Mutating a minibinder against phosphoglycolate phosphatase

The binder covered a largely helical surface of phosphoglycolate phosphatase from Ignavibacteria, where hydrophobic side chains lie among acidic and polar ones, bordered by loops. The 93-residue minibinder met it with helices 1 and 4. All structures and binding outcomes here came from computation, and none was measured.

Target sequence: MKKLKGVIFDIDGTLTSTNELIIAAFNHITNRHLNKTLIPEEVFSLFGPTEEQIIEKWFPENSDEVIKDYFNFYSENHSMANMYPGMIHILNDLKEKEILLSIFTGKGKRSAMITLEKLGVIKYFDFIVTGDDVINHKPSGEGIISFLKKFSLKKNEVLMVGDSPADVKASHTTGIKVASVLWDSYAKEKVLELKSDYVFHTVEDLKVFLKKNT

Starting binder: SRRLRELNRAFPEATRLWYRFWRRSRQGGDQRAEIEQFAALLRRLIADGILSDAELARMMAESGGDPYALFQLLIQYLQQQMREEEEEEARRR

Co-folded model of the target and the binder:
């Protein structure tokens, strides 16, 4: 592989342990406003659209109230989540080598910014694409193409790093290589079936790979 | 209130343990640590007066001893208690 000049990261399950927080936040609003509990599999089945889009569909008459409730809970309880150990060192190493860093997440802008700001890592990223910044959500590669165009990067100079099937599919559609990371993947078996270019079970293995290829 | 603060702490903790229990079960791993943490949470909620022995007994019966179902019942219970506490505080104003 040619030496990388750019790396794109997903947030949830890749950089941060925020899946736990998302499960809690959705169950907060569904119990409070629908008197219903969703199992983790049901919550993950909602992914694709942004949190606001999901809530607007569920609560067409009072979505503003429920959206406020969701994000207040998300912000107030963000101490549930952190960067995976070793991830800050990876980001530091990449910045020292002047590698361009991007986020490509299905999260809405509000939750993405809460997470990146509360964890103190927004400063690492040269480009941030949230679910609110695209017309077509993952598995569309729209956010990948935007990064390539913004920085005039070639496809063989960029790696996508993510934990979900949507990350693999978005990468395949655009022709960039993808590293699937499985330390907190809710869809590990499905990801393994999709033939990612690289698979890492630990943050340390990803670090070793990136050191070799930057 | 103090009760609402305790509830606001307990609900995210319960949902975190529930997710970890679910994830571990799908990976085929040993769930003893998650079950022990759940038992510790239940004991604390009883000690704090958030959950009575009678309420726990009802949840145990309804869940049929299934820890996953018991987690779901606890999560529903905690949210119901939070709603009731918020409504009571609103009436005091």

Each round mutated the baseline, the best binder so far.

Round 1 tested F11L+T15I+Q76L. F11 had packed on target N27, H28 and F73, T15 on target A24, and Q76 had hydrogen-bonded to target T37. Predicted affinity fell sharply. I15 added contact with target I23, but L11 had no stable partner and L76 could only pack. Losing the aromatic ring may have outweighed the gain.

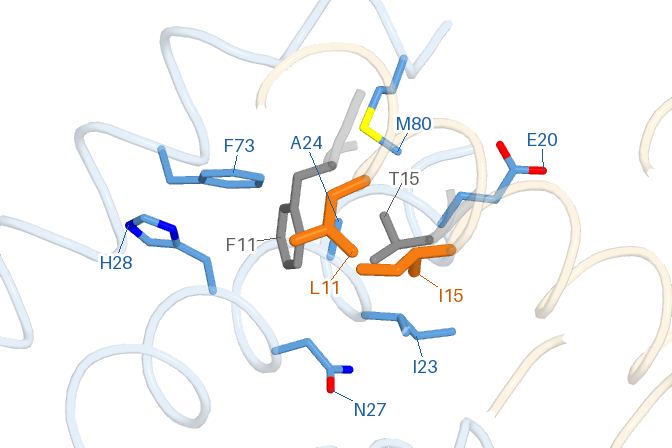
T15I and F11L near target I23, A24, H28 and F73, with old side chains gray, new ones orange and target residues blue. The close-ups each come from a single predicted structure, whose polar contacts are dashed; a bond that most other predictions lack is treated as absent in the text.

Round 2 tried Y19F+R20E+E86L. Y19 had lain against target N19, E20, I23 and F44 and hydrogen-bonded to D184, while R20 and E86 had formed salt bridges with target E20 and R32, respectively. The set was computed to be highly unfavorable. No reliable binding mode emerged, plausibly because each mutation removed a polar interaction and one put acid beside acid.

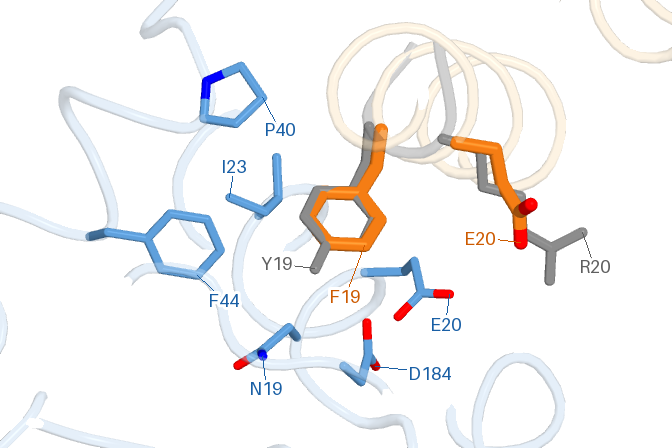
Y19F and R20E with target E20, F44 and D184.

Round 3 introduced N8I+R26Y+R83F. N8 had grazed target N77, R26 had paired with target E41, and R83 had engaged target R32 and the N31 backbone. Predicted affinity dropped steeply. Y26 rested on target Y186, but I8 and F83 found no lasting partners, suggesting that these polar edges offered hydrophobic groups little.

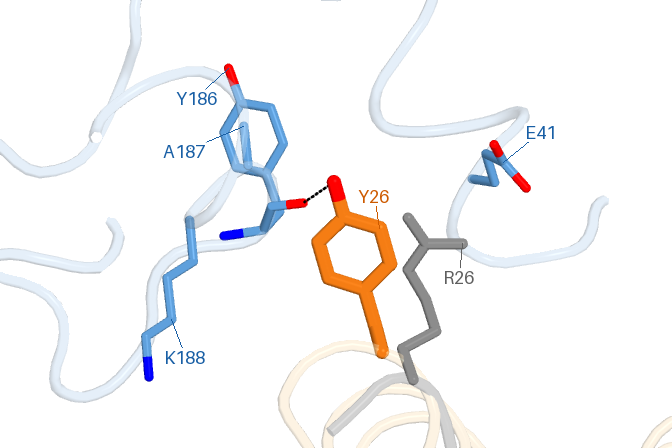
R26Y with target E41 and Y186.

Round 4 made Y68Q, replacing a helix 4 ring that had packed on target I39. Predicted affinity rose, and this became the baseline. Q68 made no consistent contact, and binder Q76 lost its hydrogen bond to target T37, so the contacts did not explain the gain.

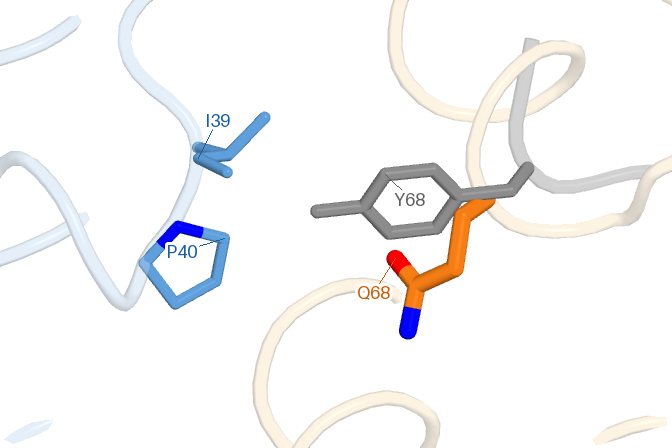
Y68Q with target I39 and P40.

Round 5 combined F11N+W18F+Q79G. F11 had covered target N27, H28 and F73, W18 had lain along target T37 to P40, and Q79 had hydrogen-bonded to target H28. The result was computed to be strongly unfavorable, with no dependable placement of the binder. Shrinking all these side chains together probably removed too much contact surface.

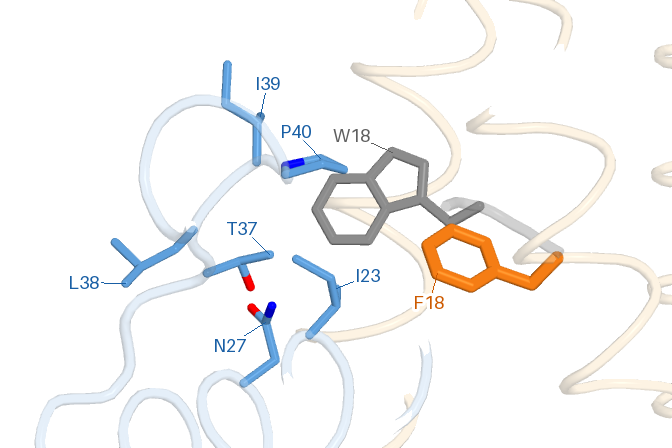
W18F, laid onto the earlier design's pose, with target T37 to P40.

Round 6 tried M82K, at a helix 4 position without a regular target partner. Predicted affinity was essentially unchanged, and the baseline stayed. K82 only brushed target H28, consistent with a peripheral position.

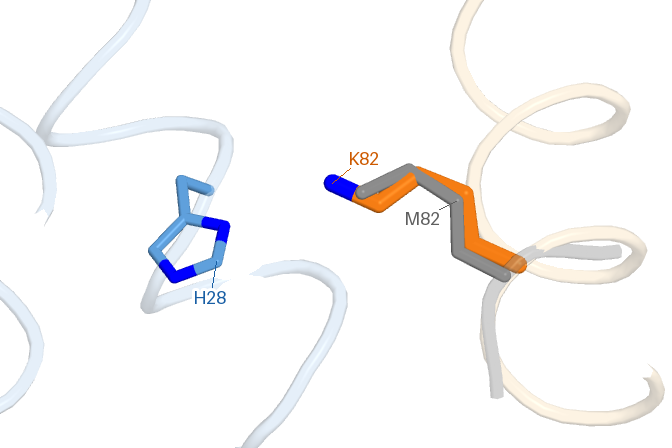
M82K with target H28.

Round 7 tested R23Q in helix 1, where the arginine had formed a salt bridge with target D184. The mutation was computed to be about neutral and was not kept. Q23 hydrogen-bonded to the same aspartate, so an uncharged donor apparently sufficed.

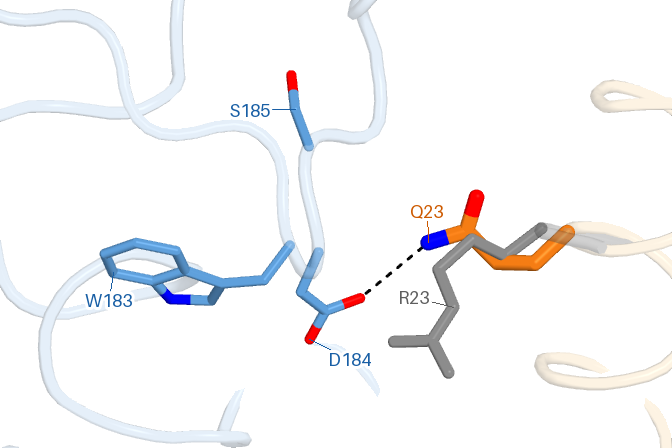
R23Q with target W183, D184 and S185.

Round 8 made W22F+Q76L+R83Y. W22 had spanned target P40, E41, F44 and Y186, Q76 had skimmed target N31 and T37, and R83 had hydrogen-bonded to target N35 and the N31 backbone. Predicted affinity fell a long way. F22 no longer reached F44 or Y186, L76 stayed marginal, and Y83 simply packed on target R32. The smaller ring and lost hydrogen bonds were both possible causes.

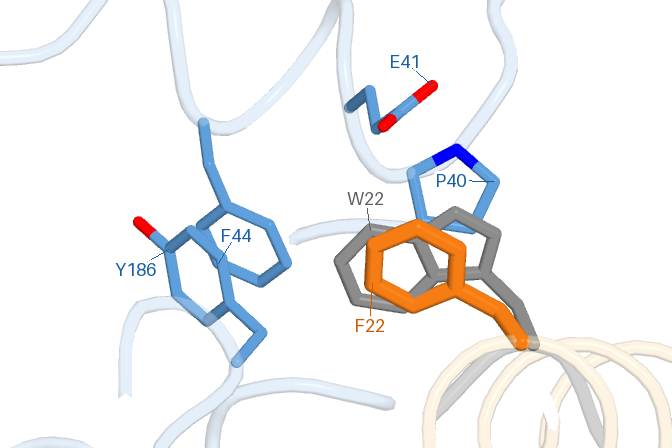
W22F with target P40, E41, F44 and Y186.

Round 9 shortened a helix 4 side chain with Q76N, where glutamine had lightly touched target N31 and T37. This was computed to be unfavorable. N76 gained a hydrogen bond to T37 while binder P12 lost contact with target N77, leaving no clear explanation.

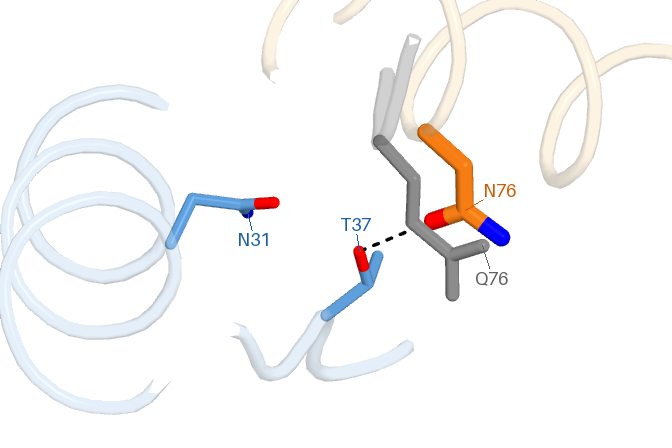
Q76N with target N31 and T37.

Round 10 brought Y19F+I75V+E86N. Y19 had hydrogen-bonded to target D184, I75 had grazed target N31 and T37, and E86 had paired with target R32. Predicted affinity fell heavily, and the complex could not be modelled with confidence. As in round 2, the tyrosine hydroxyl and the acid were removed together, so either could have mattered.

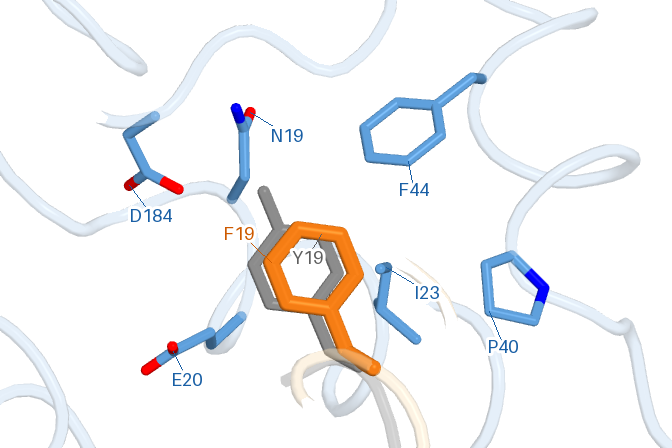
Y19F with target I23, F44 and D184.

Round 11 tried R16E+W22N+R26Q along helix 1. R16 had bound target E20 and the M80 backbone, W22 had covered the patch around target F44, and R26 had just reached target E41 and Y186. The combination was computed to be very unfavorable and gave no trustworthy pose. Repulsion from E20 and loss of the large ring were plausible reasons.

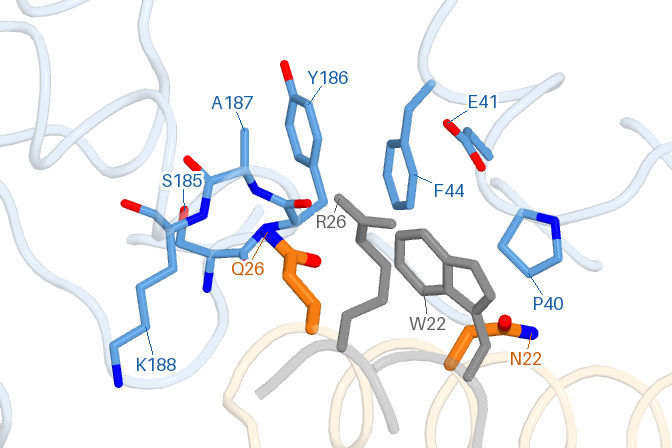
W22N and R26Q, laid onto the earlier design's pose, with target P40, E41, F44 and Y186.

Round 12 tested W18M+Q76N+Q79G. W18 had packed along target T37 to P40, Q76 had skimmed target N31 and T37, and Q79 had hydrogen-bonded to target H28. Predicted affinity rose, and all three mutations entered the baseline. M18 still packed on I39 and P40, N76 and G79 made only light contact, and binder Q72 gained a hydrogen bond to the T37 backbone. Smaller side chains may have let helix 4 settle against the target loop. Q76N alone had been computed to be unfavorable, so context evidently mattered.

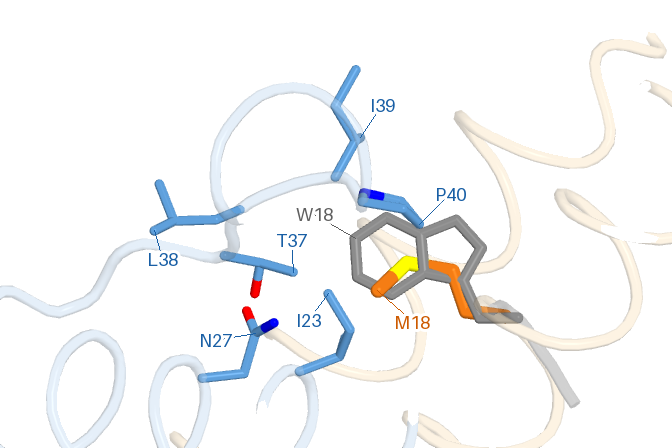
W18M with target T37, L38, I39 and P40.

Round 13 introduced F11R+Y19F+Q80Y. F11 had rested on target N27, H28 and N31, Y19 had retained its bond to target D184, and Q80 had brushed target N35. A large fall in predicted affinity followed. R11 hydrogen-bonded to H28 and N31, Y80 had no stable partner, and F19 kept its packing but lost the D184 bond. Binder E86 also lost its salt bridge. The missing hydroxyl was again a suspect, though never tested alone.

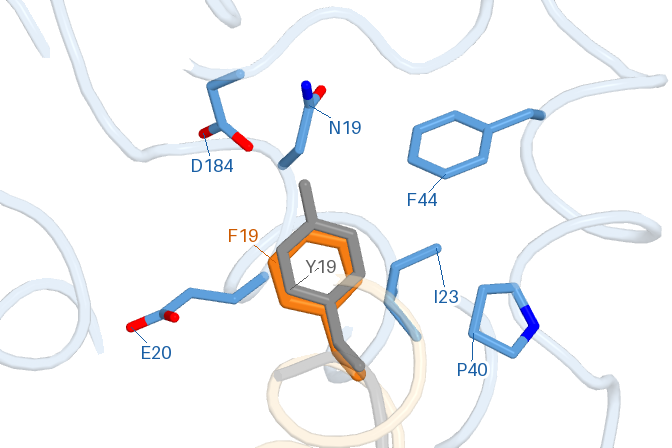
Y19F with target N19, E20, P40, F44 and D184.

Round 14 made F11Y+P12V+T15V in helix 1. F11 had packed on target N27, H28 and N31, P12 on target F73 and N77, and T15 on target A24. The set was computed to be favorable and became the baseline. Y11 hydrogen-bonded to the target backbone at A24 and H28 while packing on A24, N27 and F73. V12 met target M80, and V15 covered target I23 and A24. The added hydroxyl, better hydrophobic fit and removal of a helix-straining proline could each have helped.

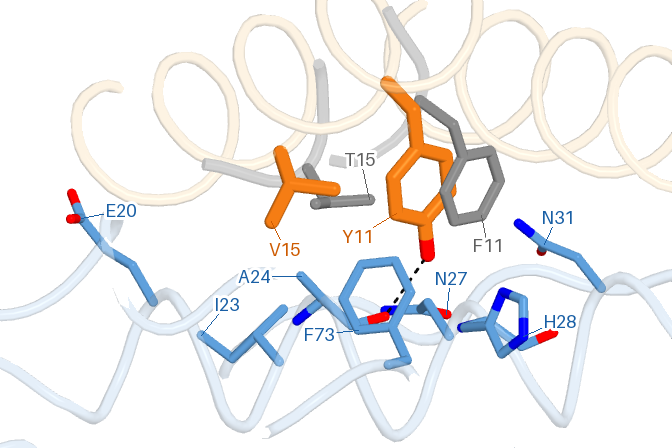
F11Y and T15V with target I23, A24, N27, H28 and F73.

Round 15 tried R26E+N76P+E86R. R26 had lain at the fringe of target E41, Y186 and E189, N76 had by now been hydrogen-bonding along target N35 to T37, and E86 had paired with target R32. Predicted affinity fell markedly. E26 lost contact, P76 gave up the hydrogen bonds, and R86 sat close to R32. Charge repulsion and a proline within helix 4 probably both contributed.

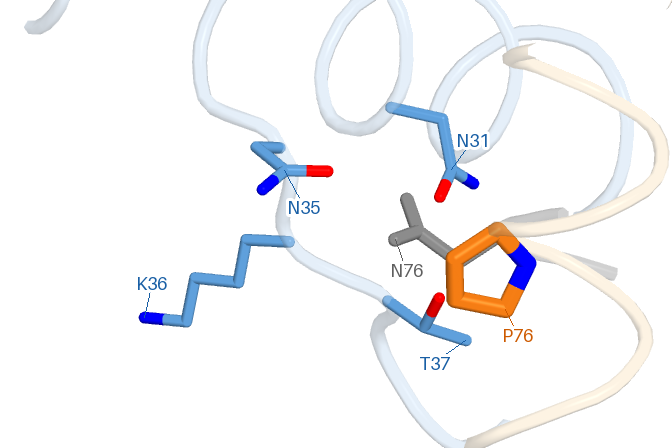
N76P with target N31, N35, K36 and T37.

Round 16 tested R16L+Q72V+R83Y. R16 had bound target E20 and M80, Q72 had hydrogen-bonded to target T37, and R83 to the target R32 backbone. Predicted affinity held roughly level, and the baseline stayed. All three new side chains packed on those same partners without the polar bonds, so hydrophobic contact may have compensated.

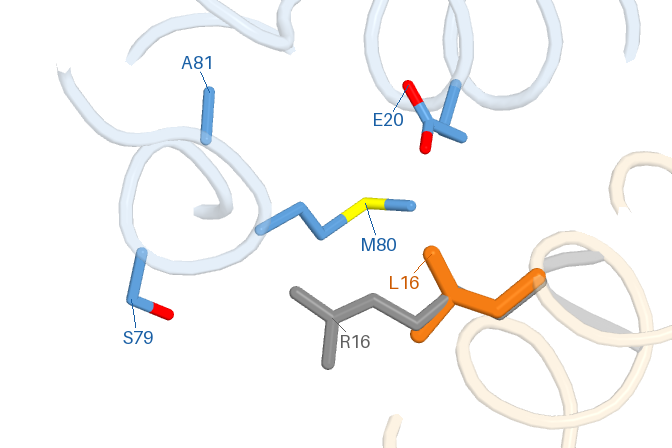
R16L with target E20 and M80.

The best design was the round 14 baseline, carrying F11Y+P12V+T15V+W18M+Y68Q+Q76N+Q79G. Its predicted affinity was far above that of the start, and its interface was modelled with confidence.

Final binder: SRRLRELNRAYVEAVRLMYRFWRRSRQGGDQRAEIEQFAALLRRLIADGILSDAELARMMAESGGDPQALFQLLINYLGQQMREEEEEEARRR

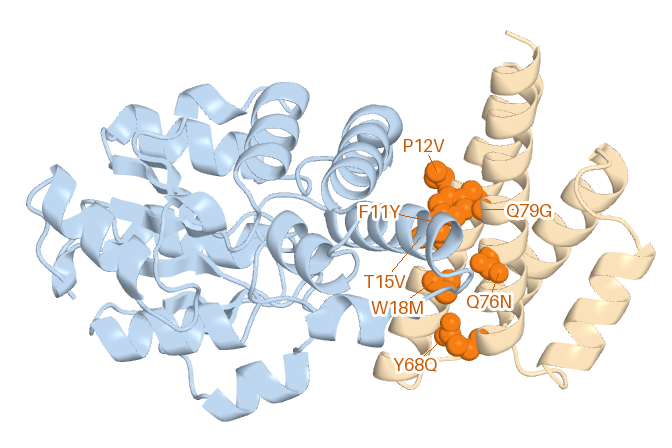
The whole final complex, with the target pale blue, the binder pale orange and side chains that differ from the start as orange spheres.

On helix 1, the predictions favored an aromatic at binder position 11, with tyrosine reaching the target backbone near A24 and H28, and small hydrophobic residues at 12 and 15 against target M80, I23 and A24. They also favored methionine at 18 beside target P40, tyrosine at 19 bonded to target D184, and tryptophan at 22 across target F44 and Y186. Position 23 accepted a charged or neutral donor to D184, and 16 accepted arginine or, in combination, leucine.

On helix 4, the favored design had glutamine at 68, polar side chains at 72 and 76 along the target N35 to T37 loop, glycine at 79, and an acid at 86 facing target R32. The predictions argued against acids facing target E20, a positive charge facing R32, proline at 76, and stripping the ring from 11, the hydroxyl from 19 or bulk from 22. Most of these preferences came from combined mutations, so each remained an inference.